The target is the arthropod RNA polymerase II subunit A C-terminal domain phosphatase SSU72: MMCDLKVAVVCSSNQNRSMEAHAFLGKKGFKVRSFGSGNQVKLPGPAPDKPNVYDFSISYEQMYQDLLSKDKALYTQNGLLHMLDRNRRIKSHPERFQSCYESFDVIFTVEERVYDQVVEELATRFQ

The starting binder is a nanobody, numbered sequentially along its chain: QVQLVESGGGLVQPGRSLRLSCAASGYDVGLYDNAWYRQAPGKQRELVASINWFGRTNYADSVKGRFTISRDNGKNTVYLQMNSLKPEDTAVYYCNVDYGKYWGQGTQVTVSS

Folding the sequences together gives this model.
């Protein structure tokens, strides 16, 4: 059961909401890709002003091993290691929307800020 | 530096609604656990509602079905929608991040006829 529509799902860091949607839509047979629209991947850290920050080229496996080595108890307890384990089963690394020029029939954005970033990117492509 | 500024409190009649806002700066509300606590005169501060960074919510039994915690990551703001207010809900309401480490100044909610 396959849908012909090419679907993109976009959040900020391509970690939580867009990957959950990716898994769901993929199971339904959609041609789905997922992205982040942010400049960097940001994940919770040991304090509100100390997030874990990665470039989009870093794999979910590398993020997993980095957080595991930094504080296994914290990142098991807050669910990040479980999330990264789910993500790495879907694809190897997060992807930035602005770096992918593939055309999509439908683009889902998880919030208004992400919508604005996606629309801005698409507008520059018609230059 | 983390700052939290609550607003939206006031005096309202029983059965009415209020929406509290917590404007945050110095961190991204979507990356951390955020909570609302309240403190009535002569009582200990108590958890009312929380939302973890995955979006999972938790509520005190006394407010379940009446209150809703939410957030807007683009405005970096956490909300508490309070419906069907009762005199027992009268308290100072505090916004919190990081399991009680950072607090706002509080906003007074008074439910009285």
């Amino acid at each position: 059961m396959m849908c012909d529509l090419k679907v993109a799902v976009v959040c900020s860091s391509n970690q939580n909401r867009s990957m959950e949607a990716h898994a769901f839509l993929g199971k339904k047979g959609f041609k789905v890709r997922s992205f982040g629209s942010g400049n960097q991947v940001k994940l919770p850290g040991p304090a509100p002003d100390k997030p874990n920050v990665y470039d989009f080229s870093i794999s979910y496996e590398q993020m997993y091993q980095d957080l595991l080595s930094k504080d296994k108890a914290l990142y098991t307890q807050n669910g990040l290691l479980h999330m990264l384990d789910r993500n790495r089963r879907i694809k190897s690394h997060p992807e930035r929307f602005q770096s992918c020029y593939e055309s999509f029939d439908v683009i889902f954005t998880v919030e208004e800020r992400v919508y604005d970033q996606v629309v801005e990117e698409l507008a520059t492509r018609f230059q | 530096q983390v700052q939290l500024v609550e607003s939206g409190g006031g005096l309202v009649q029983p059965g009415r609604s209020l929406r509290l806002s917590c404007a945050a700066s110095g961190y991204d509300v979507g990356l951390y656990d955020n909570a609302w606590y309240r403190q009535a005169p002569g009582k200990q501060r108590e958890l009312v509602a929380s939302i973890n960074w995955f979006g999972r919510t938790n509520y005190a039994d006394s407010v379940k079905g009446r209150f809703t915690i939410s957030r807007d990551n683009g405005k970096n703001t956490v909300y508490l929608q309070m419906n069907s207010l009762k005199p027992e809900d009268t308290a100072v309401y505090y916004c919190n991040v990081d399991y009680g480490k950072y607090w706002g100044q509080g906003t007074q909610v008074t439910v009285s006829s």

All structures and outcomes here are computed predictions, untested by experiment.

We begin with Leu31Asp/Trp53Phe in the binder. Leu31 rests on target Lys42 and Leu43, and Trp53 on target Leu43, Pro44, Leu80 and Met83. The predicted loss is large, and no reliable pose emerges. A new charge and a smaller ring probably suit this greasy patch poorly.

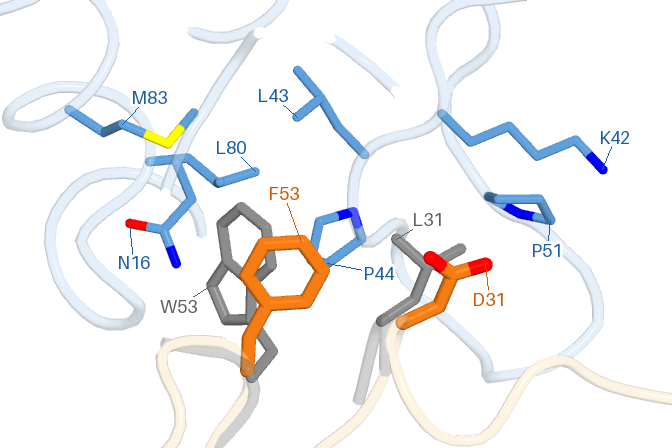
Leu31Asp/Trp53Phe is overlaid on the starting pose near Leu43 and Met83, with old side chains gray, new ones orange and target residues blue. Each close-up shows one of several predicted models, with close polar atoms joined by dashes; a bond that most other predictions lack is treated as absent in the text.

Leu31Tyr/Tyr32Phe changes that leucine and its neighbor Tyr32, which touches target Pro44, Ala47 and Pro48 and hydrogen-bonds to the backbone of Gly45, Ala47 and Pro48. Predicted affinity falls. Tyr31 touches target Lys42 and bonds to Ser12, while Phe32 lies against target Pro46, Ala47 and Pro48. Losing the hydroxyl's backbone bonds may outweigh the new contacts.

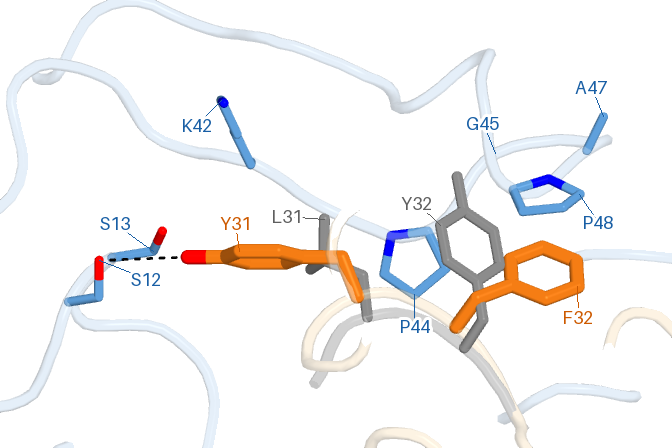
Leu31Tyr/Tyr32Phe is shown with target Ser12, Lys42 and Pro48.

Tyr27His/Leu31Ile replaces a ring on target Pro48 and the leucine on target Lys42 and Leu43. This design is predicted to bind far worse and cannot be placed confidently. Ring size or side-chain branching may matter.

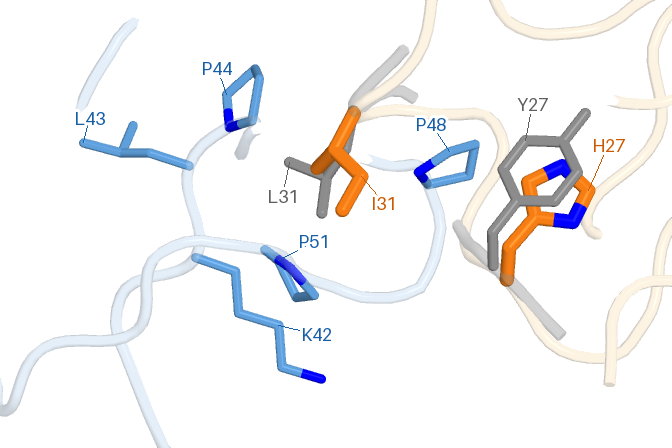
Tyr27His/Leu31Ile is overlaid near target Lys42 and Pro48.

Tyr32Asn/Trp53Asp exchanges the aromatics that share target Pro44. The predicted effect is strongly negative, with no dependable pose. Short polar groups presumably cannot cover the same nonpolar surface.

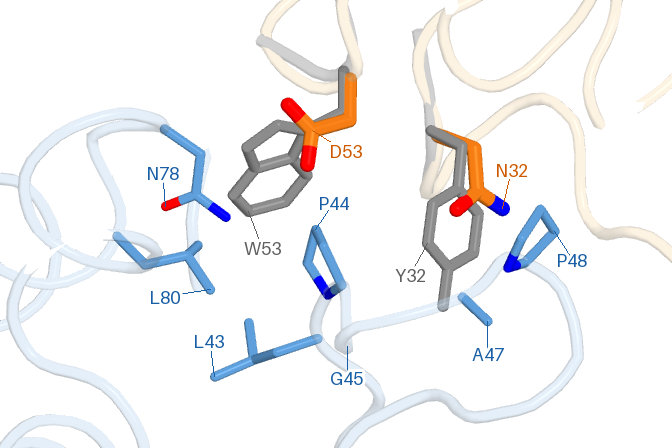
Tyr32Asn/Trp53Asp is overlaid near target Pro44 and Leu80.

Tyr32Asn/Phe54Trp alters the backbone-bonding tyrosine and Phe54, which contacts target Asn16, Gly79 and Met83. Predicted affinity falls sharply, and the placement is uncertain. Asparagine may be too short, or tryptophan too bulky.

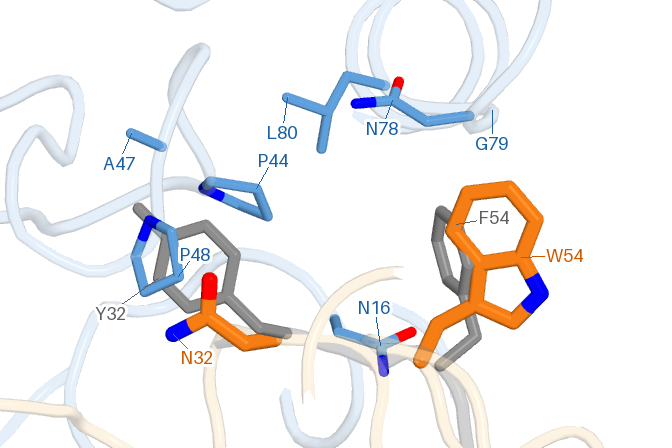
Tyr32Asn/Phe54Trp is overlaid near target Asn16 and Pro48.

Tyr27Ile/Asp98Phe changes two residues that touch target Pro48. It is a much poorer predicted binder. Both replacements still meet that proline, and Phe98 adds target Pro46 and Ala47, but binder Tyr32 loses its packing on Ala47 and binder Val97 leaves Pro48. The new ring may crowd its neighbors.

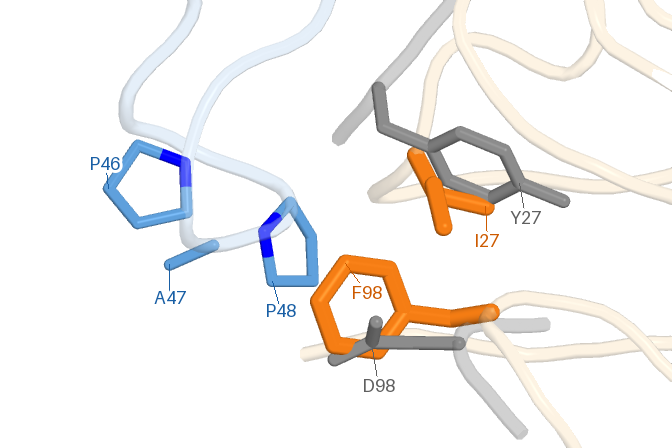
Tyr27Ile/Asp98Phe appears beside target Pro46, Ala47 and Pro48.

In Gly26Ala/Tyr27Asn, the original glycine grazes target Asp49 and the tyrosine leans on target Pro48. We get a large predicted loss and no settled pose, perhaps from losing the ring or glycine's backbone freedom.

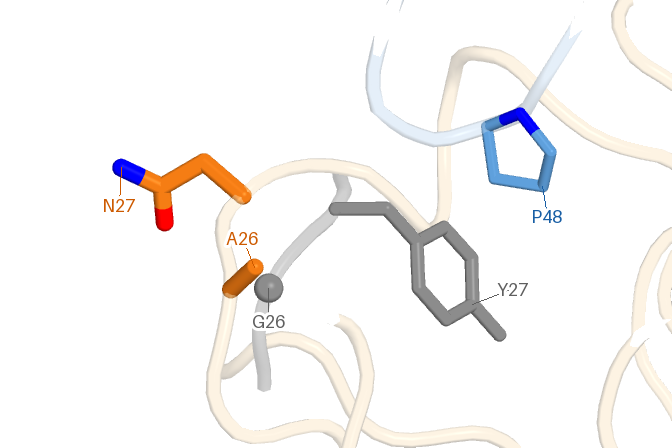
Gly26Ala/Tyr27Asn is overlaid near target Pro48.

Gly26Tyr/Phe54Tyr enlarges the glycine by target Asp49 and adds a hydroxyl to the ring on target Asn16, Gly79 and Met83. Predicted binding is far worse. Without a trustworthy pose, crowding is only a guess.

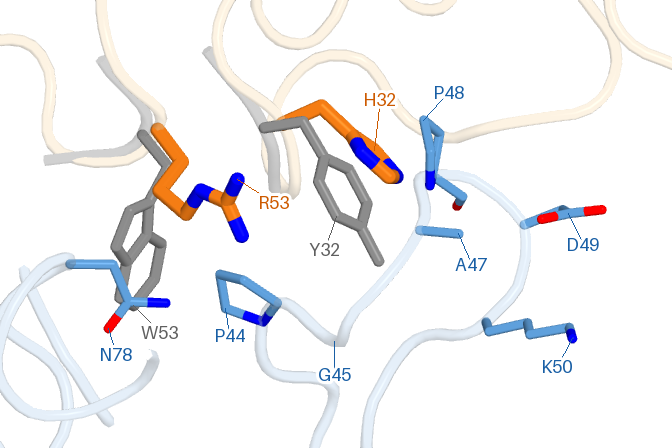
Tyr32His/Trp53Arg is overlaid near target Pro44 and Asn78.

That figure belongs to a design tried just before the Gly26Tyr pair: Tyr32His/Trp53Arg, which replaces both aromatics on target Pro44. It brings a large predicted loss with no reliable pose, suggesting that these more polar groups replace the rings poorly.

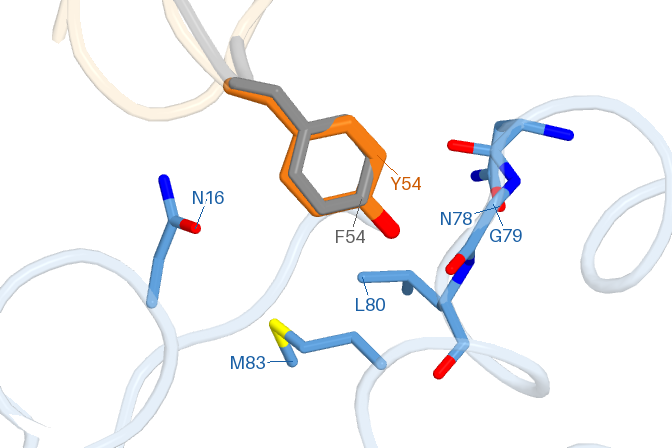
Phe54Tyr is overlaid near target Asn16 and Met83.

Tyr27Ala/Val97Leu shrinks one residue touching target Pro48 and enlarges another. Predicted affinity drops steeply, leaving no clear pose. A longer aliphatic chain apparently cannot make up for the missing ring.

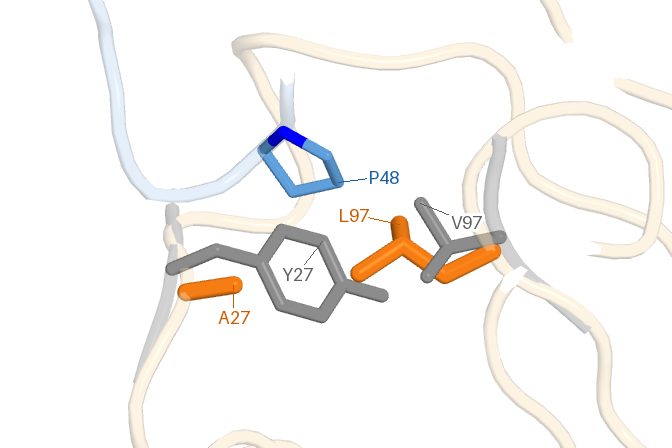
Tyr27Ala/Val97Leu is overlaid near target Pro48.

Still working from the starting sequence, Phe54Leu/Asp98Asn changes the ring on target Asn16, Gly79 and Met83 and the acid on target Pro48. This is a predicted gain, and it becomes the running best. Leu54 touches target Asn16 and hydrogen-bonds to it through its own backbone, while Asn98 stays on the proline. Either a smaller side chain at 54 or a neutral one at 98 could be responsible.

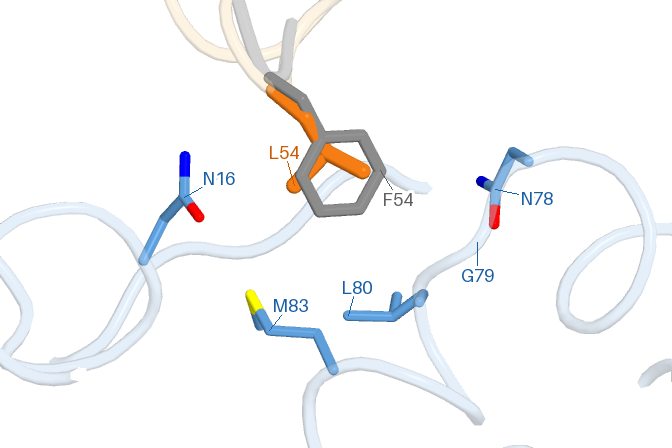
Phe54Leu is shown with target Asn16, Gly79 and Met83.

Gly30Asp/Asn34His alters two residues with no persistent target contact. Predicted affinity rises, and both substitutions carry forward. Neither new residue makes a steady contact, but binder Asp28 gains a salt bridge to target Lys42, and binder Val2 meets target Asp49. The binder loses Leu54's backbone bond and Asn73's packing on target Glu111. The benefit may be indirect, through reshaping of the first binding loop.

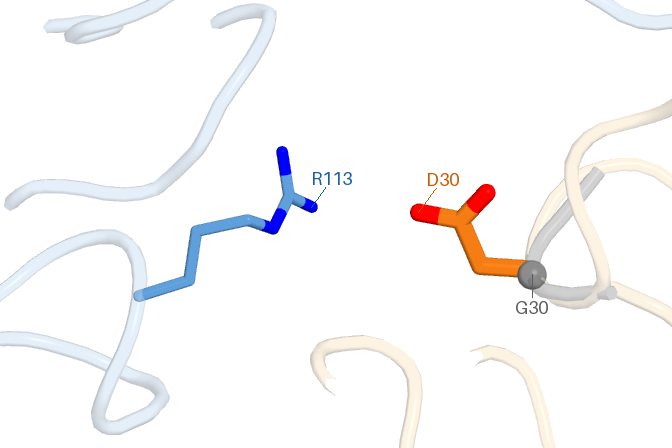
Gly30Asp is shown with target Arg113.

Gly26Val/Tyr32Leu replaces the glycine near target Asp49 and the tyrosine now bonded to target Gly45 and Ala47. The predicted effect is negative. Val26 reaches Asp49, but Leu32 keeps only target Pro48, which binder Val97 lets go. Hydrogen bonds gained by binder Leu54 and Asn73 seem not to repay what the tyrosine supplied.

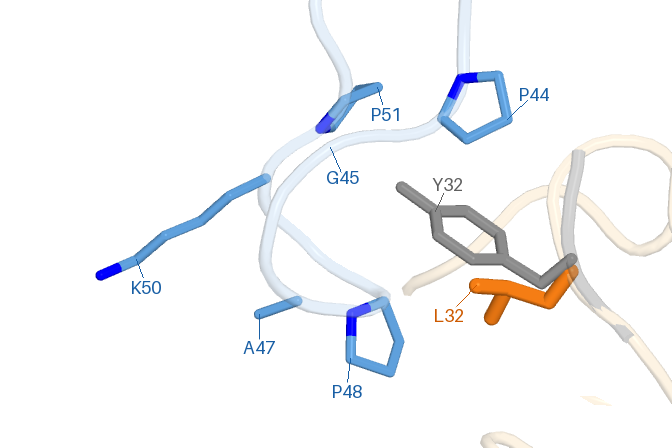
Tyr32Leu appears beside target Gly45, Ala47 and Pro48.

Asp28Gln/Tyr32Gly changes the acid paired with target Lys42 and that same tyrosine. The design is a far poorer predicted binder, with no convincing placement. Giving up the salt bridge, ring and hydroxyl together probably costs too much.

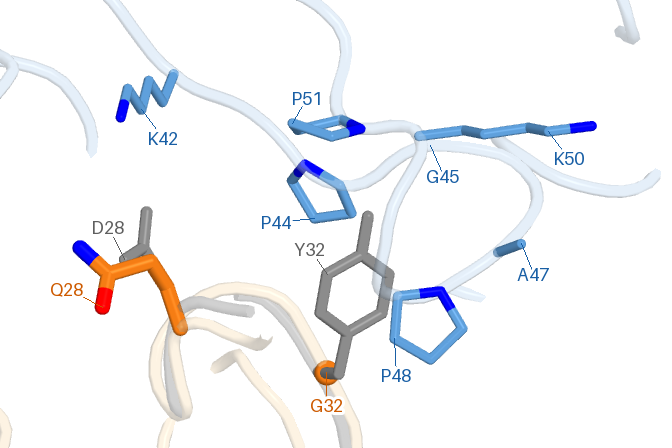
Asp28Gln/Tyr32Gly is overlaid near target Lys42, Gly45 and Ala47.

In Leu31Met/Tyr99Leu, the old leucine touches target Lys42 and Leu43, while the tyrosine has no stable partner. A large predicted loss follows. Met31 keeps both contacts and adds target Pro51, Leu99 remains unengaged, and binder Asn73 bonds to target Glu111. These contacts do not explain the result.

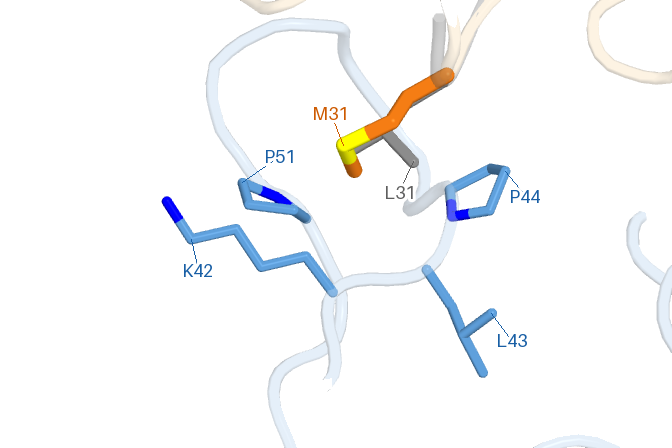
Leu31Met is shown with target Lys42, Leu43 and Pro51.

Tyr27Leu/Tyr99Phe swaps the tyrosine on target Pro48 and the unengaged one. It is predicted to bind worse. Leu27 still meets the proline and Phe99 finds no partner, but binder Val2 and Val97 lose their contacts. The ring at 27 may help position them.

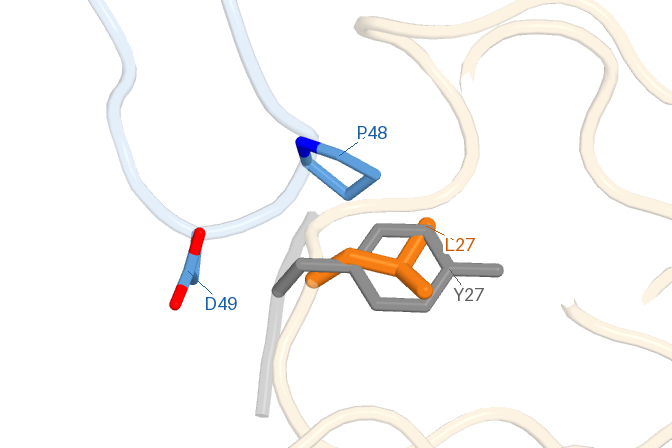
Tyr27Leu appears beside target Pro48 and Asp49.

Leu31Asp/Asn52Gly replaces the leucine on target Lys42 and Leu43 and an asparagine without lasting contact. Predicted affinity falls sharply, and the pose is unresolved. As before, aspartate may be a poor substitute for nonpolar packing, even beside a lysine, though the glycine could also loosen its loop.

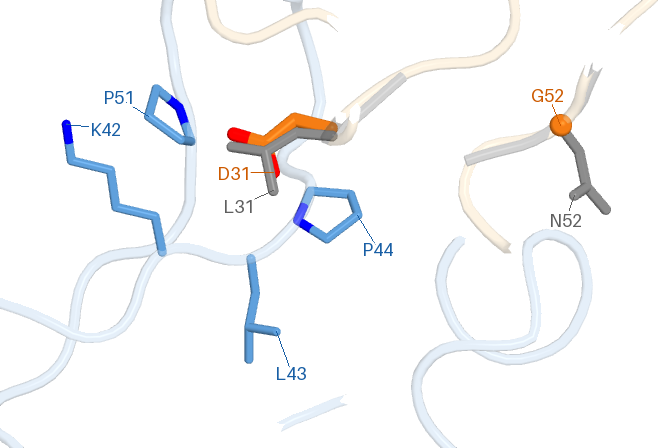
Leu31Asp/Asn52Gly is overlaid near target Lys42 and Leu43.

Tyr99Gly/Lys101Gln changes two residues that do not consistently touch the target. The predicted effect is positive, making this the running best. Gly99 stays free, while Gln101 settles on target Ala47. Binder Asp30 now forms a salt bridge with target Arg113, and binder Asn73 bonds to target Glu111. Removing bulk or positive charge may let the binder sit more snugly.

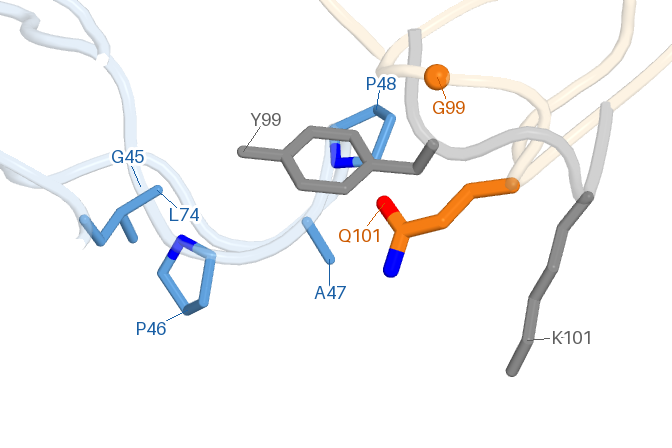
Tyr99Gly/Lys101Gln is shown with target Pro46, Ala47 and Pro48.

Leu54Asn/Tyr102Gly replaces the leucine on target Asn16 and a ring on target Pro48. The predicted loss is large. Asn54 hydrogen-bonds to Asn16, and binder Tyr32 and Gln101 gain bonds to the target backbone. Gln101 shifts from target Ala47 to Pro48, but binder Gly102 and Asn98 no longer touch that proline. Extra hydrogen bonds apparently do not replace the lost packing.

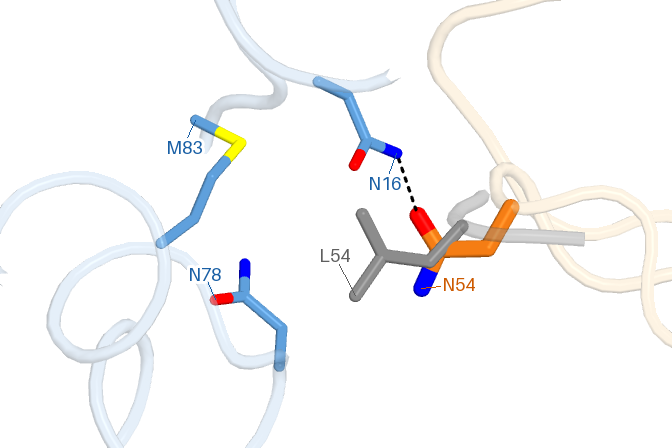
Leu54Asn appears beside target Asn16, Asn78 and Met83.

The best design overall carries Gly30Asp/Asn34His/Phe54Leu/Asp98Asn/Tyr99Gly/Lys101Gln. It has a confidently modelled interface and is predicted to bind far better than the start: QVQLVESGGGLVQPGRSLRLSCAASGYDVDLYDHAWYRQAPGKQRELVASINWLGRTNYADSVKGRFTISRDNGKNTVYLQMNSLKPEDTAVYYCNVNGGQYWGQGTQVTVSS

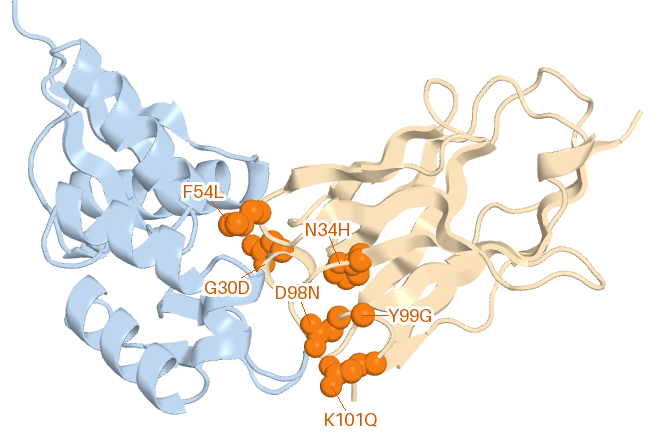
The whole complex has the target in pale blue, the binder in pale orange and the substituted side chains as orange spheres.

The predictions favor a binder that surrounds target Pro48 with Tyr27, Tyr32, Val97, Asn98 and Tyr102, with Tyr32 also bonding to the target backbone. They favor leucine at binder position 31 against target Lys42 and Leu43, and tryptophan at 53 against target Pro44, Leu80 and Met83. Around this core, the favored binder has leucine at 54 on target Asn16, glutamine at 101 on target Ala47, and acids at 28 and 30 facing target Lys42 and Arg113.

Because the substitutions come in pairs, each single-position preference is an inference. Still, the predictions argue against removing the binder's aromatics at 27, 32, 53 or 102, putting an acid at 31, or trading nonpolar packing for extra hydrogen bonds.